Interviewer: The target is a DUF1353 domain-containing protein, and the binder is a 90-residue minibinder.

Target sequence: MIYYKKTNIFKYKLEEDYWIYLPEKFFSHYINSEYIKLHKTRLYVLKGYRWDGPSGPTLDTISFMRGSLIHDVLYQLIREKKLNLTLRREADKLLRKHCREDGMSWVSAYLVYKAVRIFGAKAVDPEGHIAIRRAP

Starting binder: QEEYYELEFDYEDENGNTGTFILEVPAEYVGPNGPAPSDFAAPEGGFDSPEELAEFVMQMVAAEDEDDDDDDSDFLRLFLYKYRIRRRRQ

The predicted pose of the binder on its target:
Amino acid sequence: MIYYKKTNIFKYKLEEDYWIYLPEKFFSHYINSEYIKLHKTRLYVLKGYRWDGPSGPTLDTISFMRGSLIHDVLYQLIREKKLNLTLRREADKLLRKHCREDGMSWVSAYLVYKAVRIFGAKAVDPEGHIAIRRAP
Amino acid sequence: QEEYYELEFDYEDENGNTGTFILEVPAEYVGPNGPAPSDFAAPEGGFDSPEELAEFVMQMVAAEDEDDDDDDSDFLRLFLYKYRIRRRRQ
């Protein structure tokens, strides 16, 4: 599902702090952003973080929730130039991997991956704040 | 409210399984001043029509990522072979 721009809304809000280990390609020192901390490969997302997450009839909400959160966080760090733009492709691969681990079918995970490859680059542009629908 | 296109695609995988999926794309992504995908050569100034965008999606879904190491041993390719377009409002 492709994300669309809204004037005032991210659809989801994190209710508890969450952390995860990232692949080694994301190794970083002391990155901070609003609600986000990344040190080495340990990513923290703090309570109150908002993101668009799943919507539409073809995406499984349960299997997409974690992947979409982490993907939006990584895209935000790239937009803020705190991660290198070359990591966008790795963030897109990680989205596919997370969705598959969380029970999404291989067809749906592949389509989600291709959608963010096709449309997600605009979200990481430092001057682009219009996200395609279904991606930040 | 805001207008968008529903792009509905029929697909078939390599085992012959079939299905559909829908992309909802803001109408502003179509036209001379719309955004262009950043990872590939798209027509300058975006897409001229929702049909051109749908054809582009079909091509990109079929394309292999050249530096993709296939770690998924059950990976199957998808073939998008038909599309339908509707213009909708929210």
């Amino acid at each position: 599902m492709i994300y669309y721009k809204k004037t005032n809304i991210f659809k989801y809000k994190l209710e508890e702090d969450y952390w995860i280990y990232l692949p080694e390609k994301f190794f970083s020192h002391y990155i901070n952003s609003e609600y986000i901390k990344l040190h080495k490969t340990r990513l923290y997302v703090l309570k109150g973080y908002r993101w668009d997450g799943p919507s539409g009839p073809t995406l499984d909400t349960i299997s997409f929730m974690r992947g979409s959160l982490i993907h939006d966080v990584l895209y935000q760090l790239i937009r803020e130039k705190k991660l290198n733009l070359t990591l966008r492709r790795e963030a897109d691969k990680l989205l596919r991997k997370h969705c598959r681990e969380d029970g999404m079918s291989w067809v749906s995970a592949y389509l989600v991956y291709k959608a963010v490859r096709i449309f997600g680059a605009k979200a990481v542009d430092p001057e682009g704040h219009i996200a395609i629908r279904r991606a930040p | 409210q805001e207008e968008y296109y529903e792009l509905e695609f029929d697909y078939e995988d390599e085992n012959g399984n079939t299905g559909t999926f829908i992309l909802e794309v803001p109408a502003e992504y179509v036209g001379p001043n719309g955004p262009a995908p950043s990872d590939f050569a798209a027509p300058e100034g975006g897409f001229d029509s929702p049909e051109e965008l749908a054809e582009f999606v079909m091509q990109m879904v079929a394309a292999e990522d050249e530096d993709d190491d296939d770690d998924d041993s059950d990976f199957l390719r998808l073939f998008l072979y038909k599309y339908r377009i509707r213009r909708r409002r929210q």

What does the site look like?

Designer: It is mostly helical. Target residues W106, V107, Y110, L111, I118 and F119 offer nonpolar surface, alongside the positively charged R88, R89, K93, R100, K114, R117 and K122. All structures and binding effects here are computed rather than measured, so they may be mistaken.

Interviewer: The first mutant combines F21M, E28D and L76I. Binder F21 rests on target L111, L76 rests on target W106, and E28 has no stable partner. Is the target predicted to be bound more firmly?

Designer: No, less firmly. M21 and I76 keep those partners, and D28 grazes target K122. The binder shifts and trades salt bridges, losing those from D65 and D72, but no single replacement can be blamed.

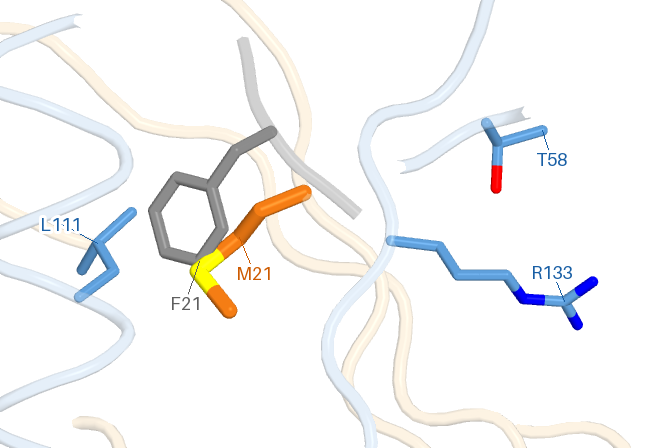
F21M near target T58, L111 and R133, with the old side chain gray, the new one orange and target residues blue. Only one of the repeated predictions is pictured each time, with dashes for its possible hydrogen bonds; the text goes by what most predictions agree on, which may be fewer bonds.

Interviewer: Quick check on I22T, at a strand residue that just brushes target T58: predicted gain, loss, or wash?

Designer: Loss. Threonine brushes the same residue, but the binder moves and D65 loses its bonds to target R89 and Y113. A new salt bridge from D68 to target K114 apparently doesn't compensate.

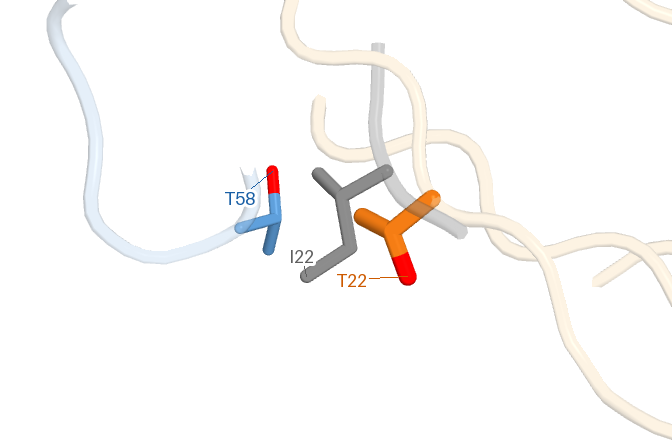
I22T beside target T58.

Interviewer: Loop residue D67 forms a salt bridge with target R89. Could D67Q give a tighter hold?

Designer: No, the predicted hold stays similar, so the starting design stands. In a shifted pose, Q67 lies against target R89 and makes backbone hydrogen bonds to it and K93, which may offset the lost charge pair.

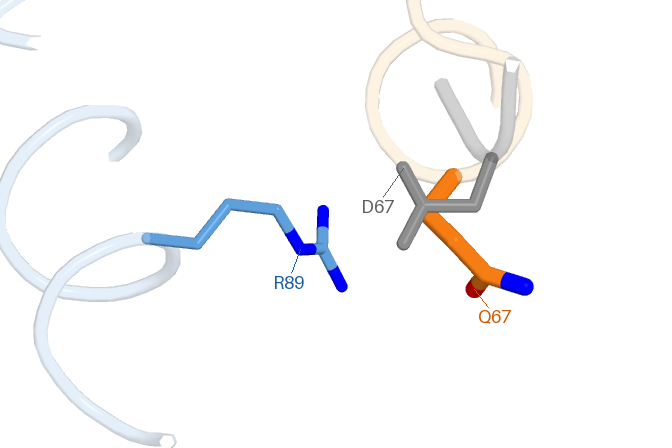
D67Q beside target R89.

Interviewer: I'm curious about P26Y, at a strand position with no lasting target contact. Is modelled binding firmer?

Designer: No, less firm. Tyrosine finds no partner either. The binder repositions, F40 leaves target I118, and backbone hydrogen bonds to target Y110 and K114 disappear. Proline's rigidity may help maintain the binder's shape.

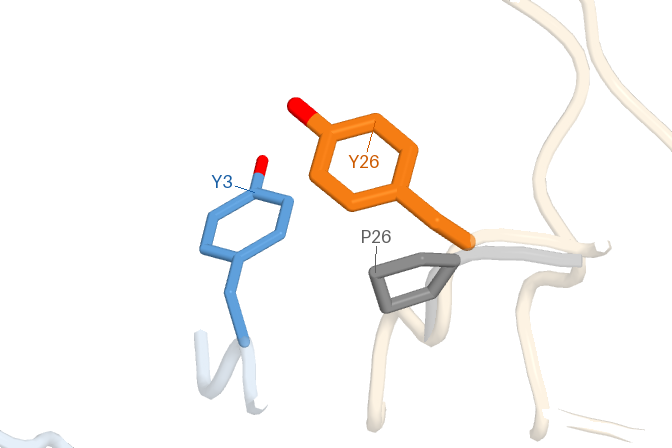
P26Y near target Y3, with the old binder laid onto the new pose.

Interviewer: Helix residue M60 touches target I118 and makes a backbone hydrogen bond to target K114. Is M60Q a gain, loss, or wash?

Designer: A predicted gain, making this the best design so far. Q60 keeps both contacts. Elsewhere, binder I22 and E24 pair backbones with target R133 and A131, and E6 forms a salt bridge with target R133. Polar glutamine may suit a spot beside a lysine, though the local contacts don't explain the gain.

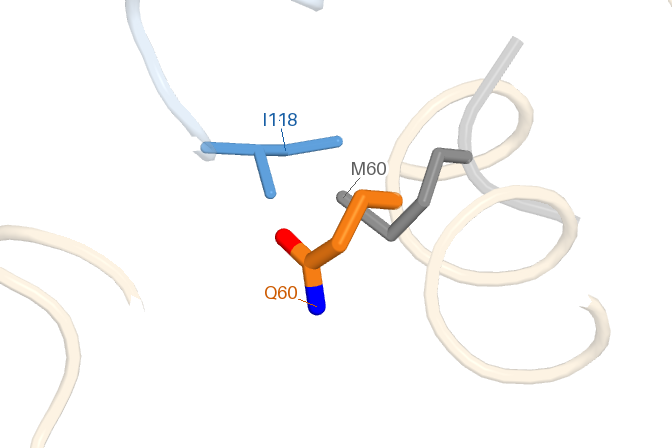
M60Q beside target I118.

Interviewer: Building on that, could L76G, which removes a loop side chain lying on target W106, tighten the hold?

Designer: No, the expected hold is similar, and leucine stays. Glycine hardly reaches the tryptophan, so this packing seems dispensable. The pose shifts and the links to target A131 and R133 vanish, suggesting they contribute little too.

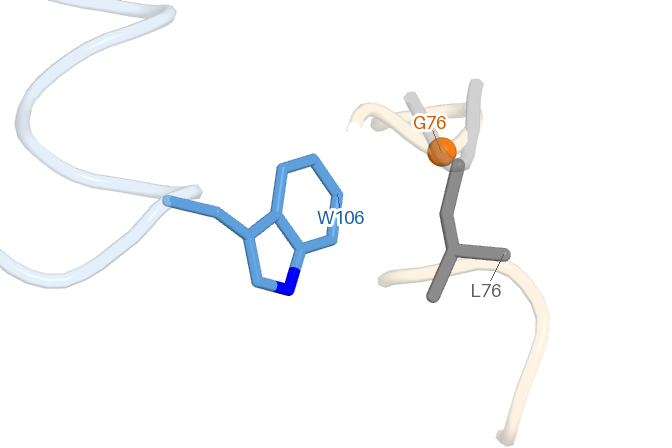
L76G beside target W106.

Interviewer: Binder F40 sits against target R117 and I118, V57 against target F119, and D74 pairs with target R100. Do F40V, V57Q and D74E together leave the target more firmly bound?

Designer: No, far less firmly in the prediction, which yields no reliable pose from which to read contacts. Shrinking one nonpolar side chain and making another polar could undermine the packing, but the three effects can't be separated.

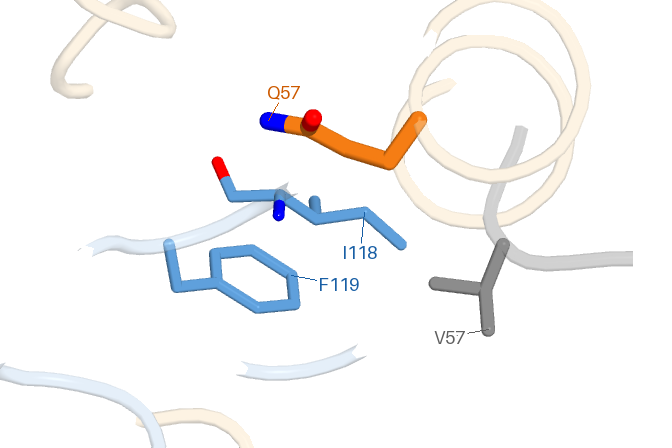
V57Q near target I118 and F119, with the mutant laid onto the earlier design's pose.

Interviewer: Loop residue D68 only skims target K93. Is D68Q a predicted gain, loss, or wash?

Designer: Wash, and it isn't kept. The binder shifts and Q68 skims target R96 and Y110 instead. Such a loosely engaged charge is probably worth little.

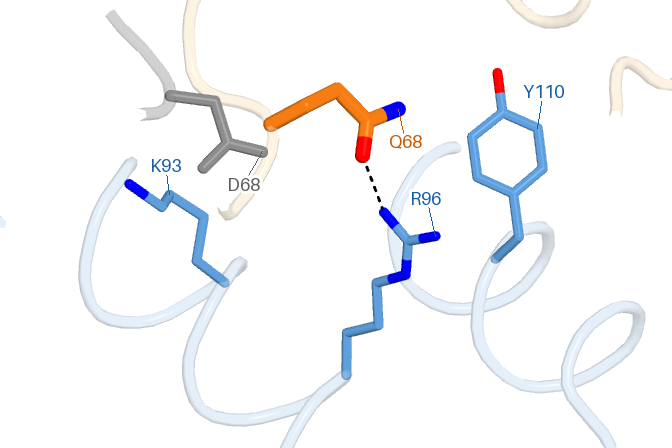
D68Q with target K93, R96 and Y110.

Interviewer: Helix residue F56 presses on target I118. Could F56I tighten the hold?

Designer: No, the predicted hold is far looser. I56 has no stable target contact, binder V25 and Y29 come off target F119, and E28 loses its salt bridge to target K122. The shorter, branched side chain probably can't reach across or support its neighbours as the ring does.

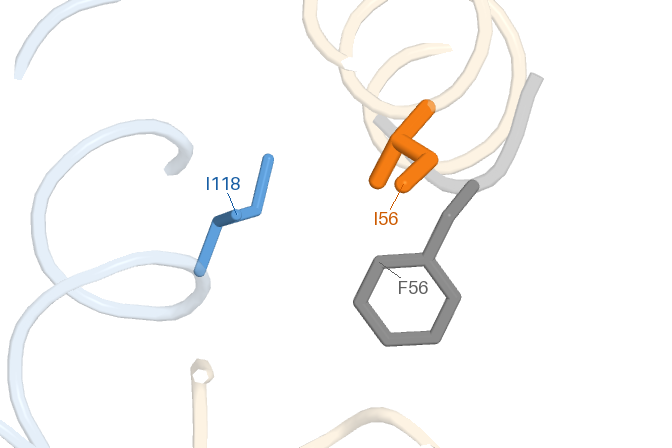
F56I beside target I118.

Interviewer: What about Y4K, F40L and F56W? Strand residue Y4 has no regular target partner, while both phenylalanines meet target I118, and F40 also target R117. Is binding firmer than in the best design so far?

Designer: No, it is computed to be less firm. L40 and W56 still meet target I118 and K4 stays unengaged, but L40 misses target R117 and V61 leaves target L111. Staying hydrophobic may not be enough when shapes change, though no replacement is isolated here.

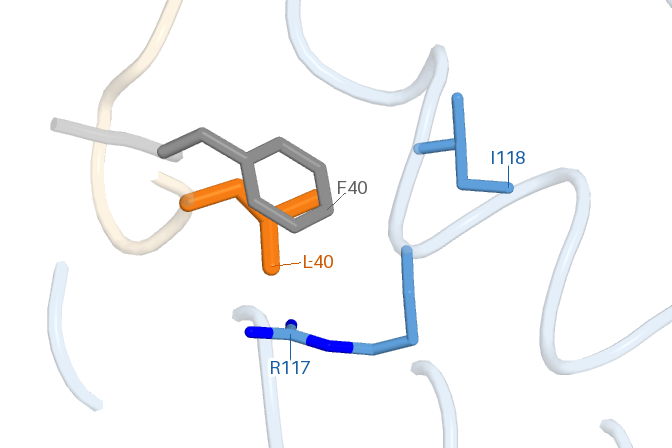
F40L with target R117 and I118.

Interviewer: A quick check on V57I, where the helix meets target F119: gain, loss, or wash?

Designer: A predicted loss. I57 reaches both target I118 and F119, but binder F56 loses its contact with the former, and E28 parts from target K122. The extra carbon may crowd out the neighbouring ring.

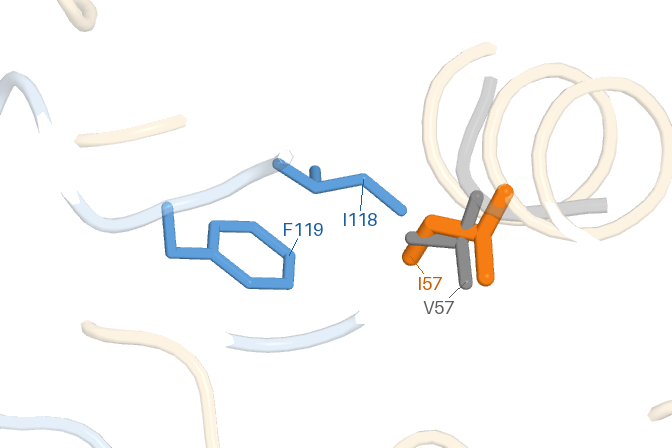
V57I with target I118 and F119.

Interviewer: Strand residue F21 lies on target L111. Could F21W give a tighter hold?

Designer: Yes, a tighter predicted hold, so it joins M60Q in the best design so far. W21 keeps the same partner, while the binder shifts, giving up its links to target A131 and R133 and settling F40 against target L85, V124 and D125. The larger ring may act by reseating the binder.

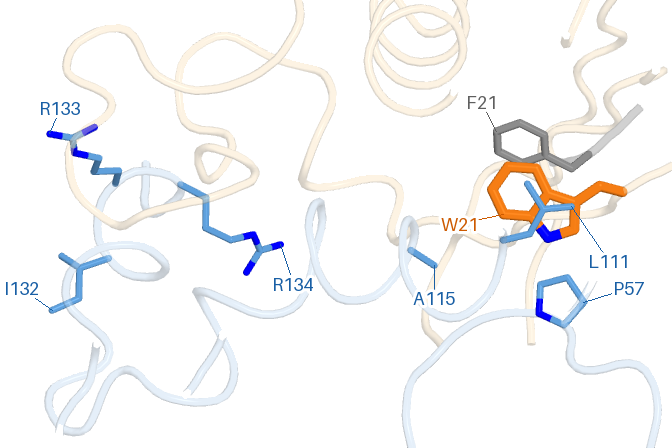
F21W with target P57, L111, A115, I132, R133 and R134.

Interviewer: I'd like your view on F79K, at a strand position without a stable target contact. Is predicted binding firmer?

Designer: No, just as firm, and phenylalanine stays. K79 doesn't engage the target either, which probably explains the tolerance. Elsewhere, binder F40 exchanges target L85 and V124 for R117.

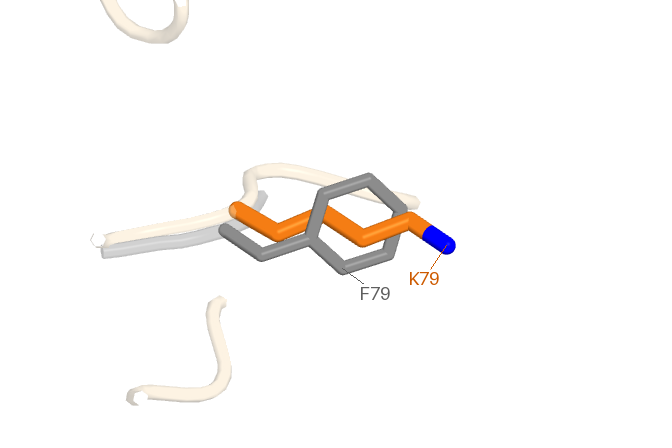
F79K, with no target residue close enough to draw.

Interviewer: Next come A42V, E66Y and L78Q. In the loops, A42 has no target partner and E66 grazes target R89, while strand residue L78 nestles among target W106, V107, Y110 and L111. Gain, loss, or wash?

Designer: A modelled loss. None of the new residues holds a target contact, and the binder shifts, bringing L76 onto target Y110 and F79 onto target V107. Replacing leucine with a polar amide at that nonpolar patch is the likeliest cause, but it isn't tested alone.

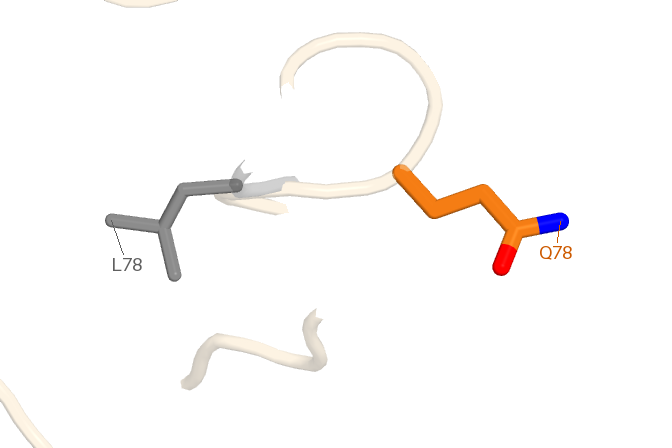
L78Q, with the old binder laid onto the new pose and no target residue close enough to draw.

Interviewer: Binder W21 touches target L111, D65 engages target R89, Y113 and K114, and D67 pairs with target R89. Could W21V, D65Y and D67G tighten the hold?

Designer: No, the expected hold is looser. In a shifted pose, V21 touches target V107 and L111, but Y65 and G67 disengage. Removing both acids beside a positive surface may hurt, as may losing the large ring.

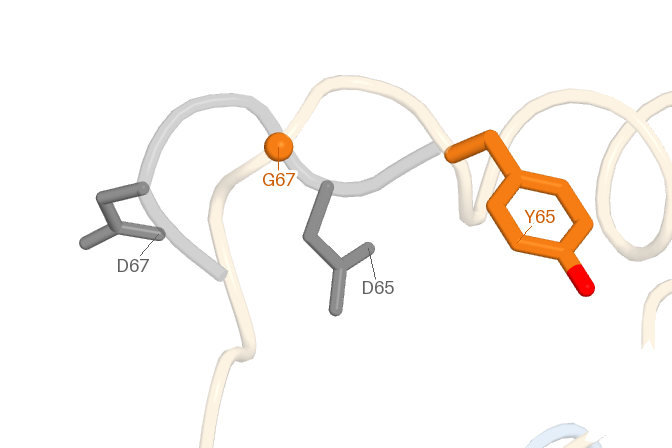
D65Y and D67G, with the old binder laid onto the new pose and no target residue close enough to draw.

Interviewer: Loop residue D70 lightly touches target K93. Does D70E leave the target more firmly bound?

Designer: No, just as firmly by prediction, so aspartate stays. E70 makes the same glancing contact, and with the charge preserved, extra length seems to matter little.

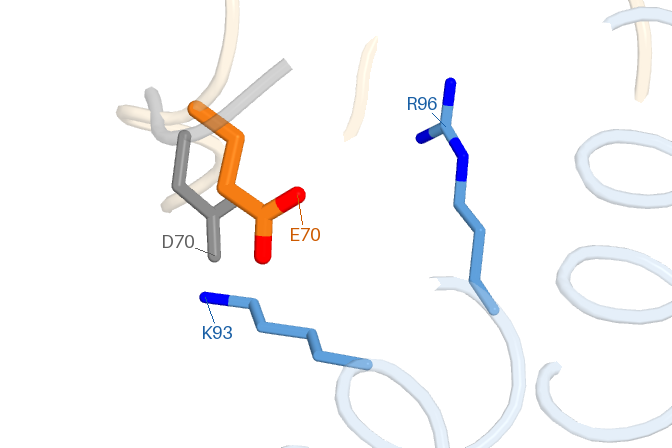
D70E with target K93 and R96.

Interviewer: Consider the loop replacements S38M, A63E and E64P. S38 brushes target R88, I118 and A121, A63 makes a backbone hydrogen bond to target K114, and E64 has no stable partner. Gain, loss, or wash?

Designer: A predicted gain, and all three enter the best design so far. M38 makes a backbone hydrogen bond to target R88 and pairs backbones with target I118. E63 keeps alanine's bond, and P64 stays unengaged. The pose shifts, costing D39 its salt bridge to target R88. The new bonds may help, or proline may stiffen its loop, but the credit belongs to the set.

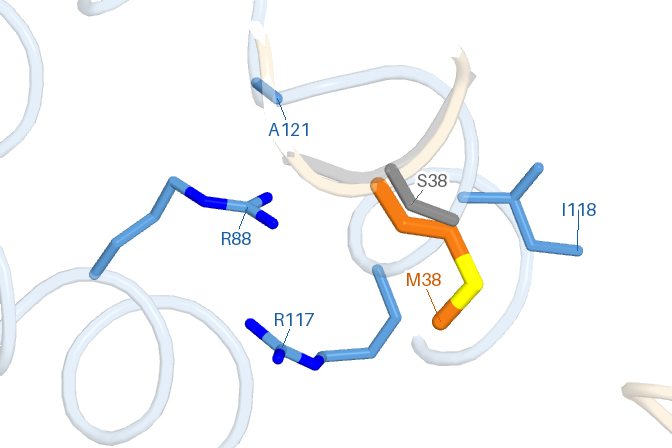
S38M with target R88, R117, I118 and A121.

Interviewer: Binder E66 scarcely reaches target R89. Could E66M tighten the hold?

Designer: No, the computed hold stays similar, and glutamate remains. Methionine finds no lasting contact, so this position probably contributes little.

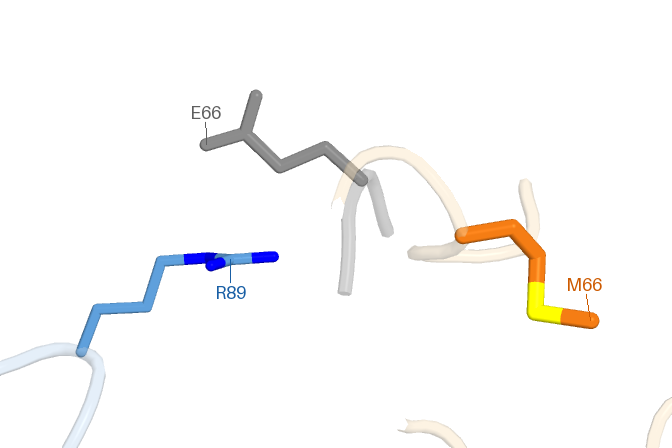
E66M near target R89.

Interviewer: Binder V57 still rests on target F119. I'm curious whether V57I gives firmer binding in this background.

Designer: No, predicted binding is less firm. I57 moves from target F119 to I118, and as the pose shifts, M38 loses its backbone pairing and F40 leaves target L85. Again, the added bulk seems to disturb other contacts.

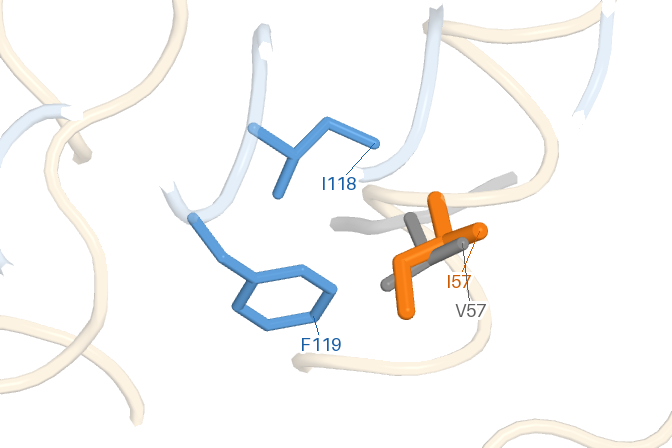
V57I with target I118 and F119.

Interviewer: Which design comes out best overall?

Designer: The one carrying F21W, S38M, M60Q, A63E and E64P. It is predicted to bind far better than the start, with a confidently modelled interface.

Final binder: QEEYYELEFDYEDENGNTGTWILEVPAEYVGPNGPAPMDFAAPEGGFDSPEELAEFVMQQVAEPDEDDDDDDSDFLRLFLYKYRIRRRRQ

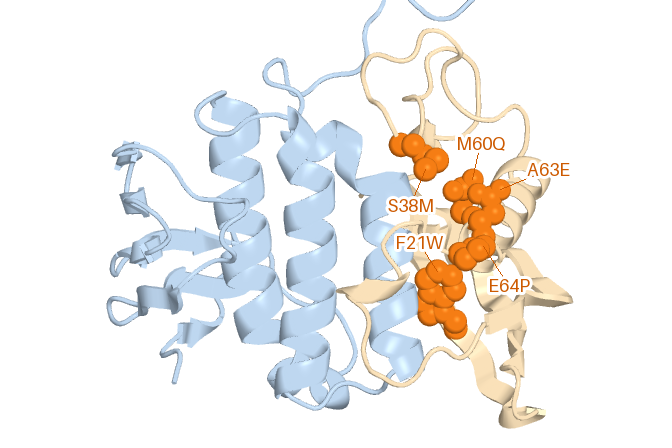
The final complex, with the target pale blue, the binder pale orange and side chains that differ from the start as orange spheres.

Interviewer: So what does this target want from a binder?

Designer: The predictions favor a closely fitted nonpolar centre: tryptophan at binder position 21 against target L111, phenylalanine at 56 against target I118, and compact valine at 57 against target F119. They also appear to favor leucine at 78 among target W106, V107, Y110 and L111, and phenylalanine at 40 by target L85 and V124, though that evidence comes from combined replacements.

Around the centre, they favor glutamine at 60 and the set of M38, E63 and P64, with backbone hydrogen bonds to target R88, K114 and I118. Acidic binder residues D65, D67 and D72 complement target R89, K93 and R100, although D67 alone can become glutamine at no apparent cost.

The predictions argue against isoleucine at binder position 56 or 57, threonine at 22 and tyrosine at 26. More tentatively, avoid polar side chains at 57 and 78, or removing the acids at 65 and 67 together.